Student: The target is Copper resistance protein C: MLLNRTSFVTLFAAGMLVSALAQAHPKLVSSTPAEGSEGAAPAKIELHFSENLVTQFSGAKLVMTAMPGMEHSPMAVKAAVSGGGDPKTMVITPASPLTAGTYKVDWRAVSSDTHPITGSVTFKVK

The starting nanobody, numbered sequentially along its chain, is: QVQLVESGGGVVQTGDSLMLSCTVSGHLSSKAVLGWFRQTPRKQREFVAAITRTGGAAIYGNSVKGRFTVSRDNAKNMVYLRMNSLKPEDTAVYFCAVNEGPGRDFWDEDSYDYWGQGTQVTVSS

Tutor: Every structure and binding effect here is a computed prediction, not a measurement.

Student: Would you expect the substitution S30D to help this binder engage the target?

Tutor: No, predicted engagement seems unaffected, so S30 stays. Either side chain at this CDR1 position only grazes target Q56. A salt bridge from binder D105 to target K61 disappears, at no apparent cost.

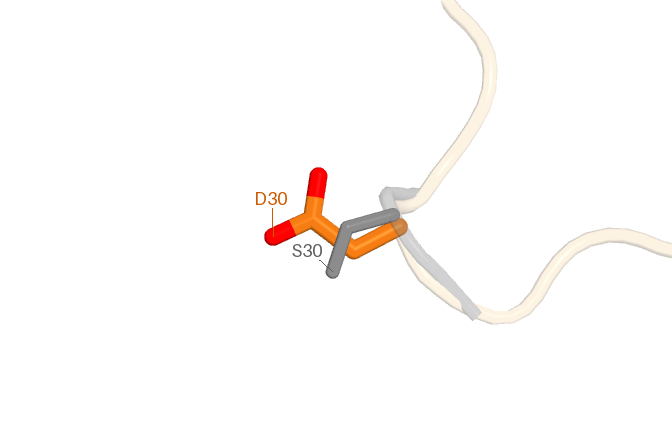
S30D, with the old side chain gray and the new orange; target residues, blue in close-ups, are too distant to appear here. In every panel, a dashed line is a polar contact in that particular model; some don't hold up in repeat predictions, and the text doesn't count them.

Student: Is V33Y expected to keep, gain or lose binding?

Tutor: It is likely to keep it. Tyrosine rests against target Q56 and F57 just as valine does, so this CDR1 site seems to tolerate a ring without profiting. V33 stays.

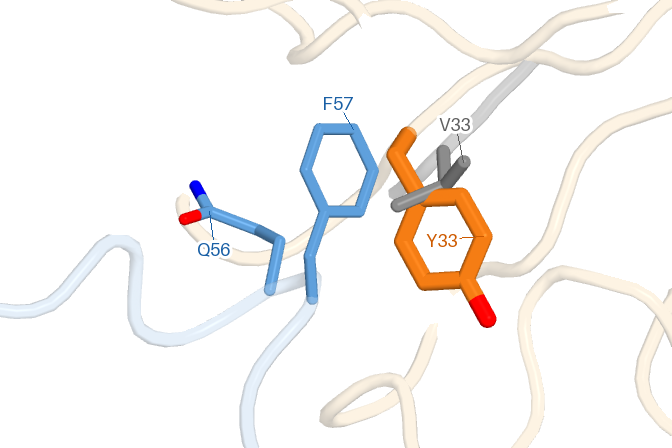
V33Y beside target Q56 and F57.

Student: Is the A57M variant a stronger binder than the running best, or a weaker one?

Tutor: Weaker, by prediction, so it is dropped. The CDR2 alanine contacts target V54, while the methionine variant cannot be placed reliably, leaving the cause unclear.

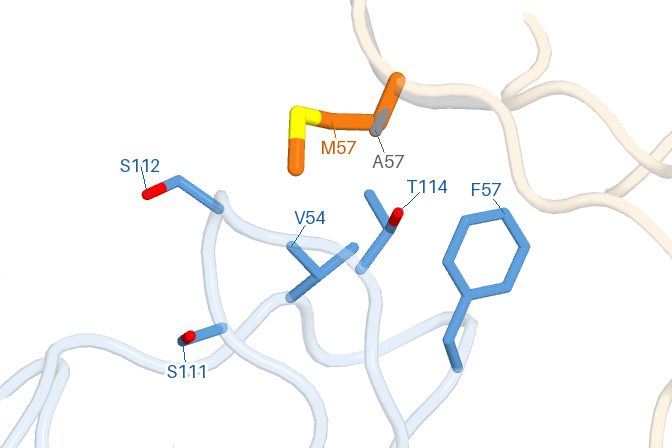
A57M laid onto the earlier pose, near target V54, F57 and S112.

Student: Should A50I help engagement?

Tutor: No, it is expected to hinder it, and A50 stays. This CDR2 alanine lies against target F57. A branched side chain may crowd that ring, though the variant's pose is uncertain.

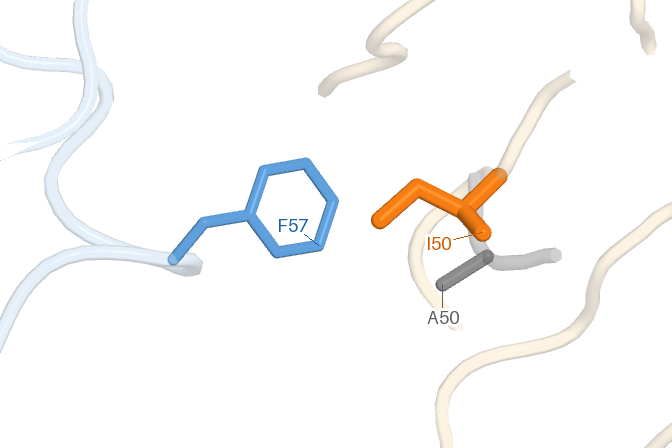
A50I beside target F57.

Student: Does G103H keep, gain or lose binding?

Tutor: It is predicted to lose binding and is set aside. This CDR3 glycine skims target T55, S58, G59 and R108. Histidine yields no dependable pose, so contacts cannot explain the loss.

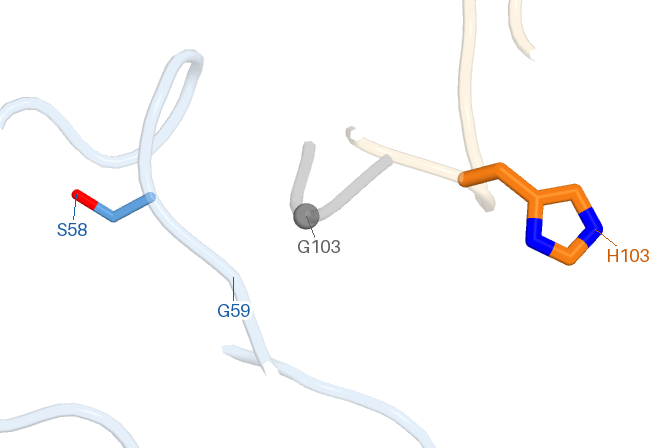
G103H laid onto the earlier pose, near target S58 and G59.

Student: Does V33D make a stronger or a weaker binder?

Tutor: A weaker one in the model, so valine remains. The variant's placement is unclear, but a charge probably suits the surface of target Q56 and F57 less than valine or tyrosine does.

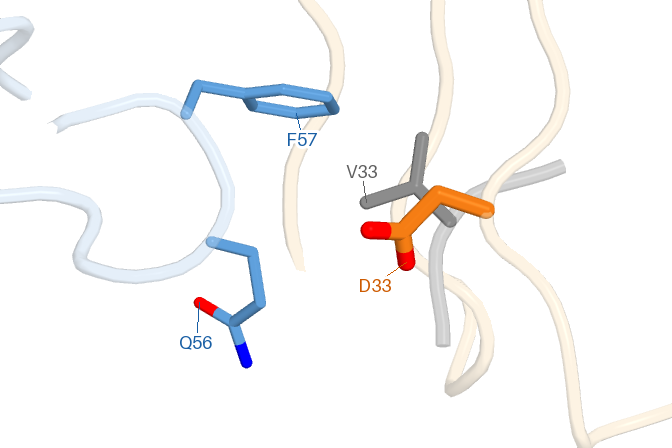
V33D next to target Q56 and F57.

Student: Would you expect A57Y to help?

Tutor: Yes, it is predicted to help, and it becomes the running best. Tyrosine keeps alanine's contact with target V54 and also reaches S112. Since methionine fares poorly here, a flat, rigid ring may matter more than length alone.

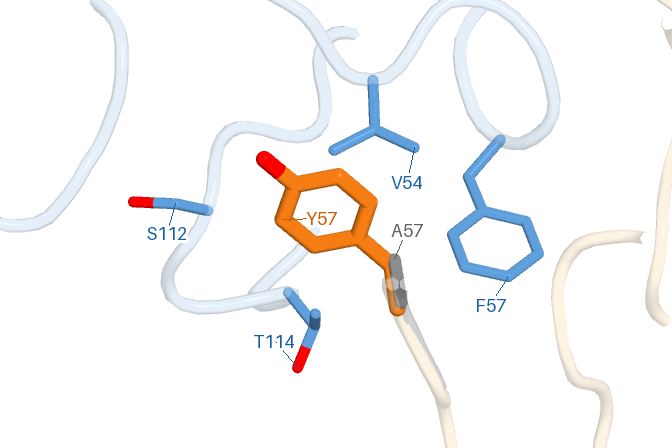
A57Y among target V54, F57, S112 and T114.

Student: Is R104L likely to keep, gain or lose binding?

Tutor: A large loss is predicted, so R104 stays. This CDR3 arginine hydrogen-bonds through its backbone to target R108. Leucine could offer the same backbone, and its variant has no trustworthy pose, so that contact alone does not explain the drop.

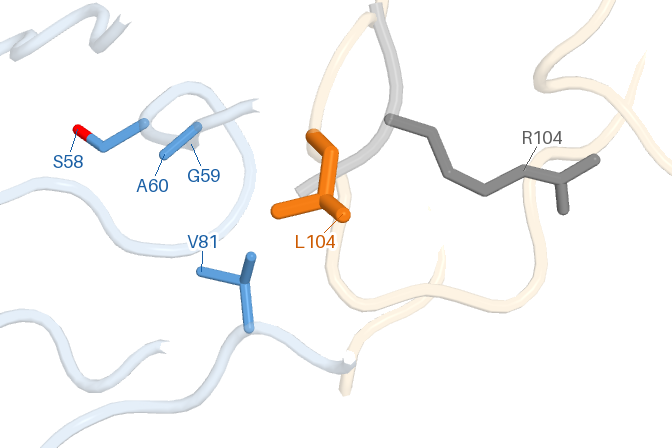
R104L near target S58, G59, A60 and V81.

Student: Which better describes Y57D, stronger or weaker than the running best?

Tutor: Far weaker, as computed, and tyrosine is retained. The ring that meets target V54 and S112 is gone, and no convincing pose emerges. A short, charged side chain is probably a poor partner for the target's nonpolar valine.

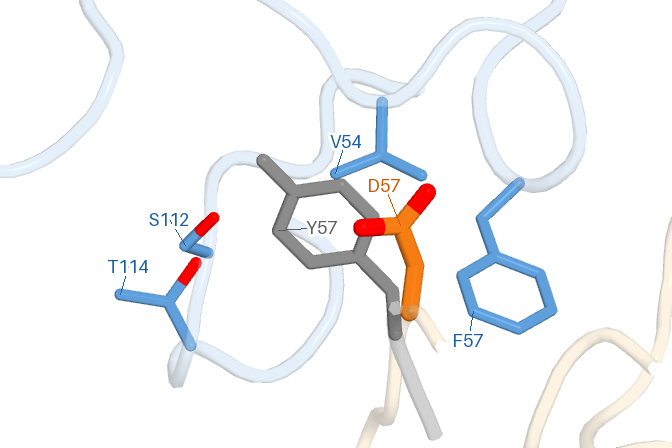
Y57D among target V54, F57, S112 and T114.

Student: Should F106P help the binder engage?

Tutor: Yes, predicted binding improves, and this step is carried forward. Phenylalanine touches target F57 and R108, whereas proline keeps only F57. Elsewhere, binder Y57, D105 and W107 gain packing against target F57, R108 and P116, respectively, while binder I59 leaves target P116 and the D105 bridge to target K61 is lost. Proline restricts the backbone, so it may hold CDR3 in a shape that suits its neighbors.

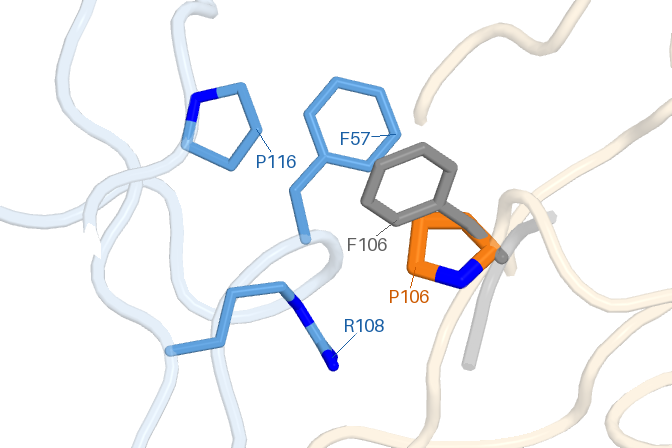
F106P with target F57, R108 and P116.

Student: Would T52Y keep, gain or lose binding?

Tutor: It is expected to lose a great deal, so T52 stays. This CDR2 threonine nestles against target Q56 and F57. Tyrosine may be too bulky there, although its placement is unresolved.

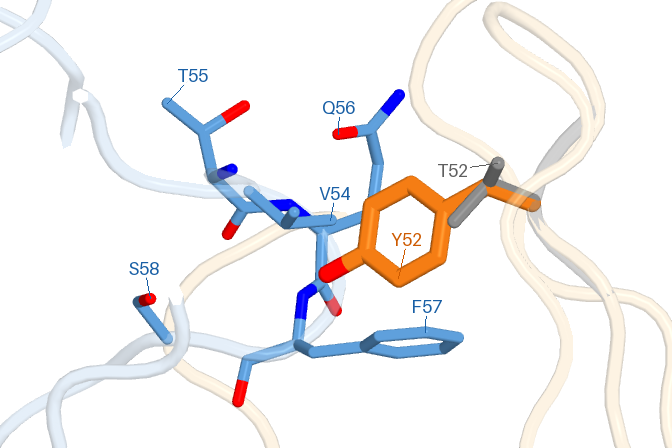
T52Y laid onto the earlier pose, along target V54 to S58.

Student: And is T52N stronger or weaker?

Tutor: Weaker in the prediction, so it is not adopted. Asparagine still meets target Q56 and F57, so the contacts give no clear reason. Threonine's compact, branched shape, with its methyl group, perhaps fits better.

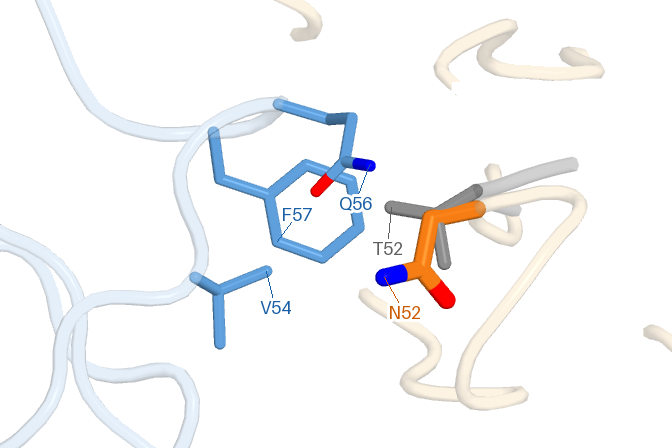
T52N near target V54, Q56 and F57.

Student: Would you expect G103Y to help engagement?

Tutor: Yes, the predicted gain is large, making this the running best. Where glycine only brushes the surface, tyrosine lies against target T55, G59, V81, S82, G83 and M90. Its backbone hydrogen-bonds to that of T55, and its hydroxyl to the backbone of G83. Binder P102 also gains contact with target T55, while binder I59 loses target T114. The ring appears to fill a partly nonpolar patch, for which histidine may be too small or polar.

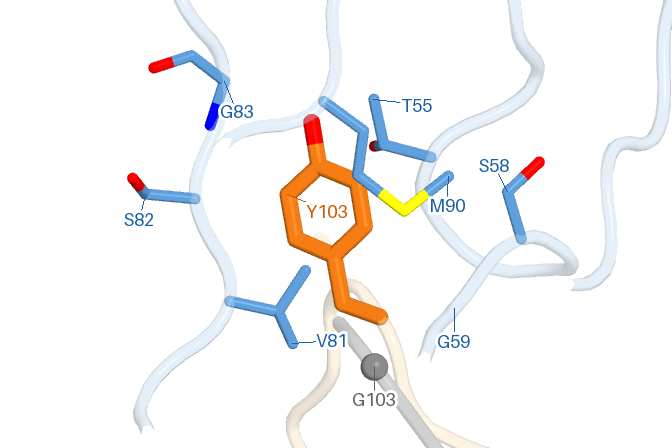
G103Y with target T55, G59, V81, G83 and M90.

Student: Is Y103F expected to keep, gain or lose binding?

Tutor: It is likely to keep it, and Y103 stays. Phenylalanine preserves the packing and the backbone bond to target T55, adds contact with S58, and lacks the bond to G83. That suggests the ring matters more than the hydroxyl.

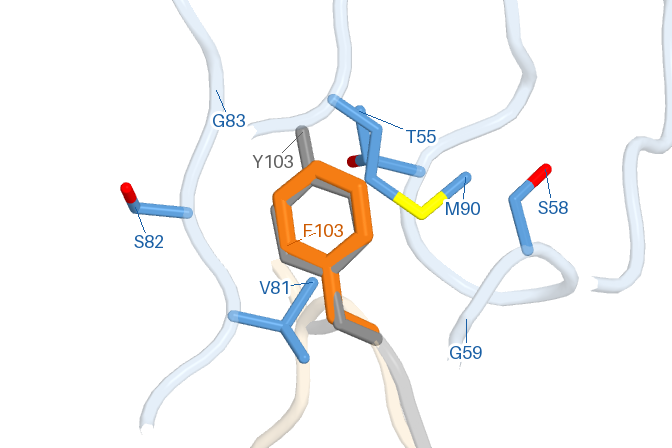
Y103F with target T55, S58, V81, G83 and M90.

Student: Is Y103L stronger or weaker than the running best?

Tutor: Much weaker, by prediction, so it is discarded. Leucine merely grazes target S58, giving up tyrosine's packing and hydrogen bonds. Binder P102 and D105 also lose their packing against target T55 and R108, respectively. Being hydrophobic seems insufficient without the ring's reach and flat face.

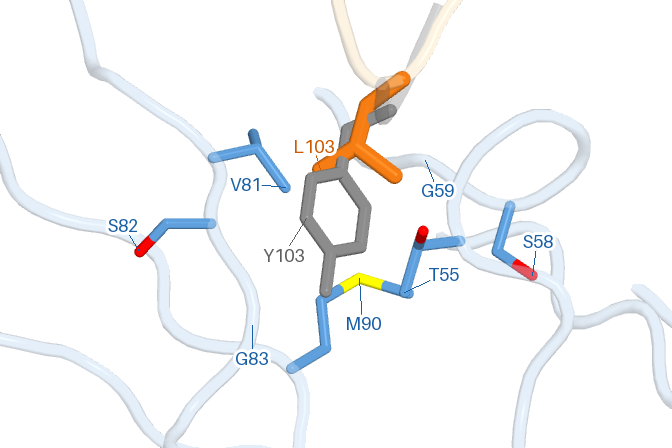
Y103L with target T55, S58, G59, V81 and M90.

Student: Should S30T help?

Tutor: No, modelled engagement is about the same, and serine remains. Threonine adds a methyl group but makes the same glancing contact with target Q56.

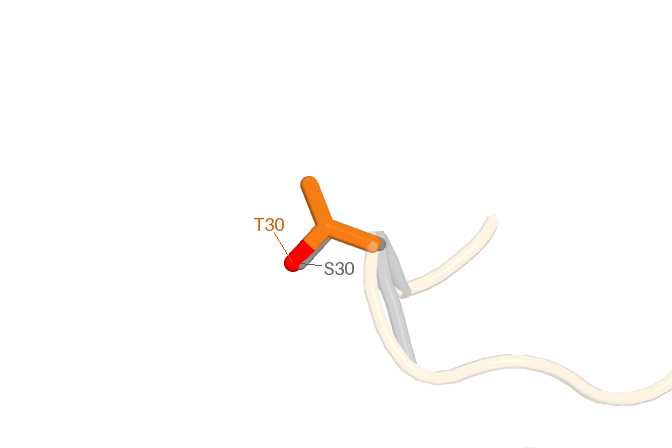
S30T, with no target residue near enough to draw.

Student: Does D105Q keep, gain or lose binding?

Tutor: It is predicted to lose heavily, so D105 stays in CDR3. Glutamine still leans on target R108 but, being neutral, cannot form aspartate's salt bridge with it. Binder W107 also loses contact with target P116. The missing charge pair is the likeliest cause.

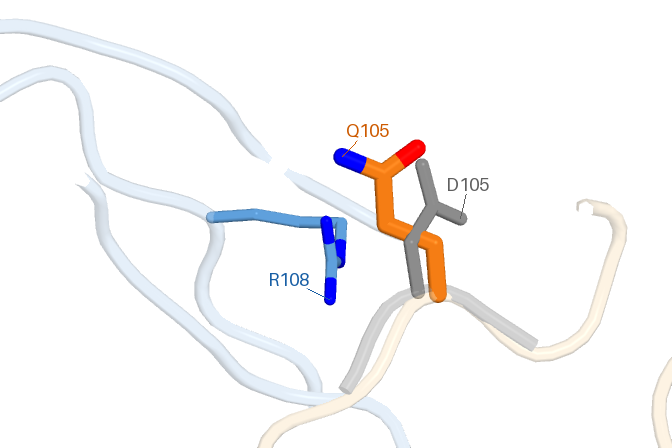
D105Q beside target R108.

Student: Does S30R give a stronger binder or a weaker one?

Tutor: Neither; it is expected to bind equivalently, so S30 stays. Arginine, like serine, scarcely reaches target Q56. With either charge tolerated, this position appears peripheral.

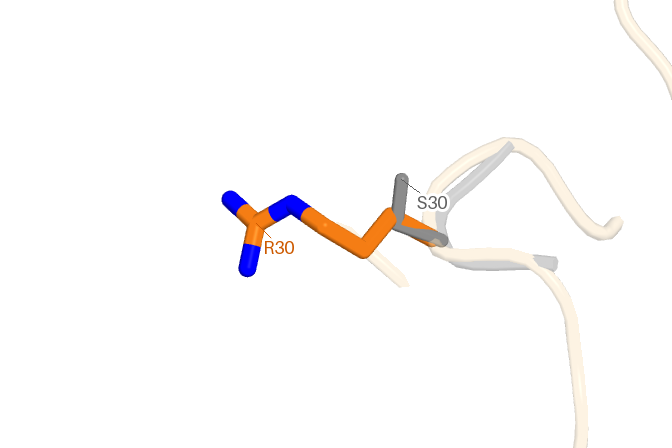
S30R, with no target residue close enough to show.

Student: Which design is best overall?

Tutor: The one carrying A57Y, F106P and G103Y, predicted to bind far better than the start and with a confidently modelled interface: QVQLVESGGGVVQTGDSLMLSCTVSGHLSSKAVLGWFRQTPRKQREFVAAITRTGGYAIYGNSVKGRFTVSRDNAKNMVYLRMNSLKPEDTAVYFCAVNEGPYRDPWDEDSYDYWGQGTQVTVSS

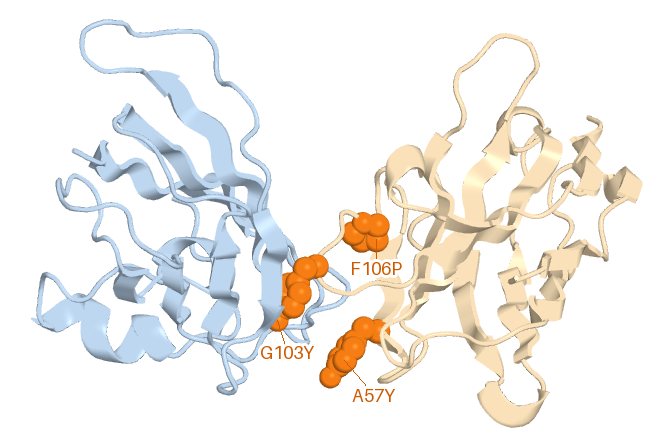
The final complex, with the target pale blue, the binder pale orange, and the A57Y, F106P and G103Y side chains as orange spheres.

Student: What does this target want from a binder?

Tutor: The predictions favor tyrosine or phenylalanine at binder position 103, covering the target patch around T55, V81 and M90, and tyrosine at 57, against target V54 and S112. Around target Q56 and F57, they favor threonine at binder position 52, valine or tyrosine at 33, and proline at 106, with a small alanine retained at 50. Target R108 is best served by a negative charge at binder position 105, supported by the backbone of binder R104 and packing from W107.

On the binder, the predictions argue against aspartate at 33 or 57, methionine at 57, isoleucine at 50, tyrosine or asparagine at 52, histidine or leucine at 103, leucine at 104 and neutral glutamine at 105. Position 30 tolerates varied chemistry but seems to offer little in return.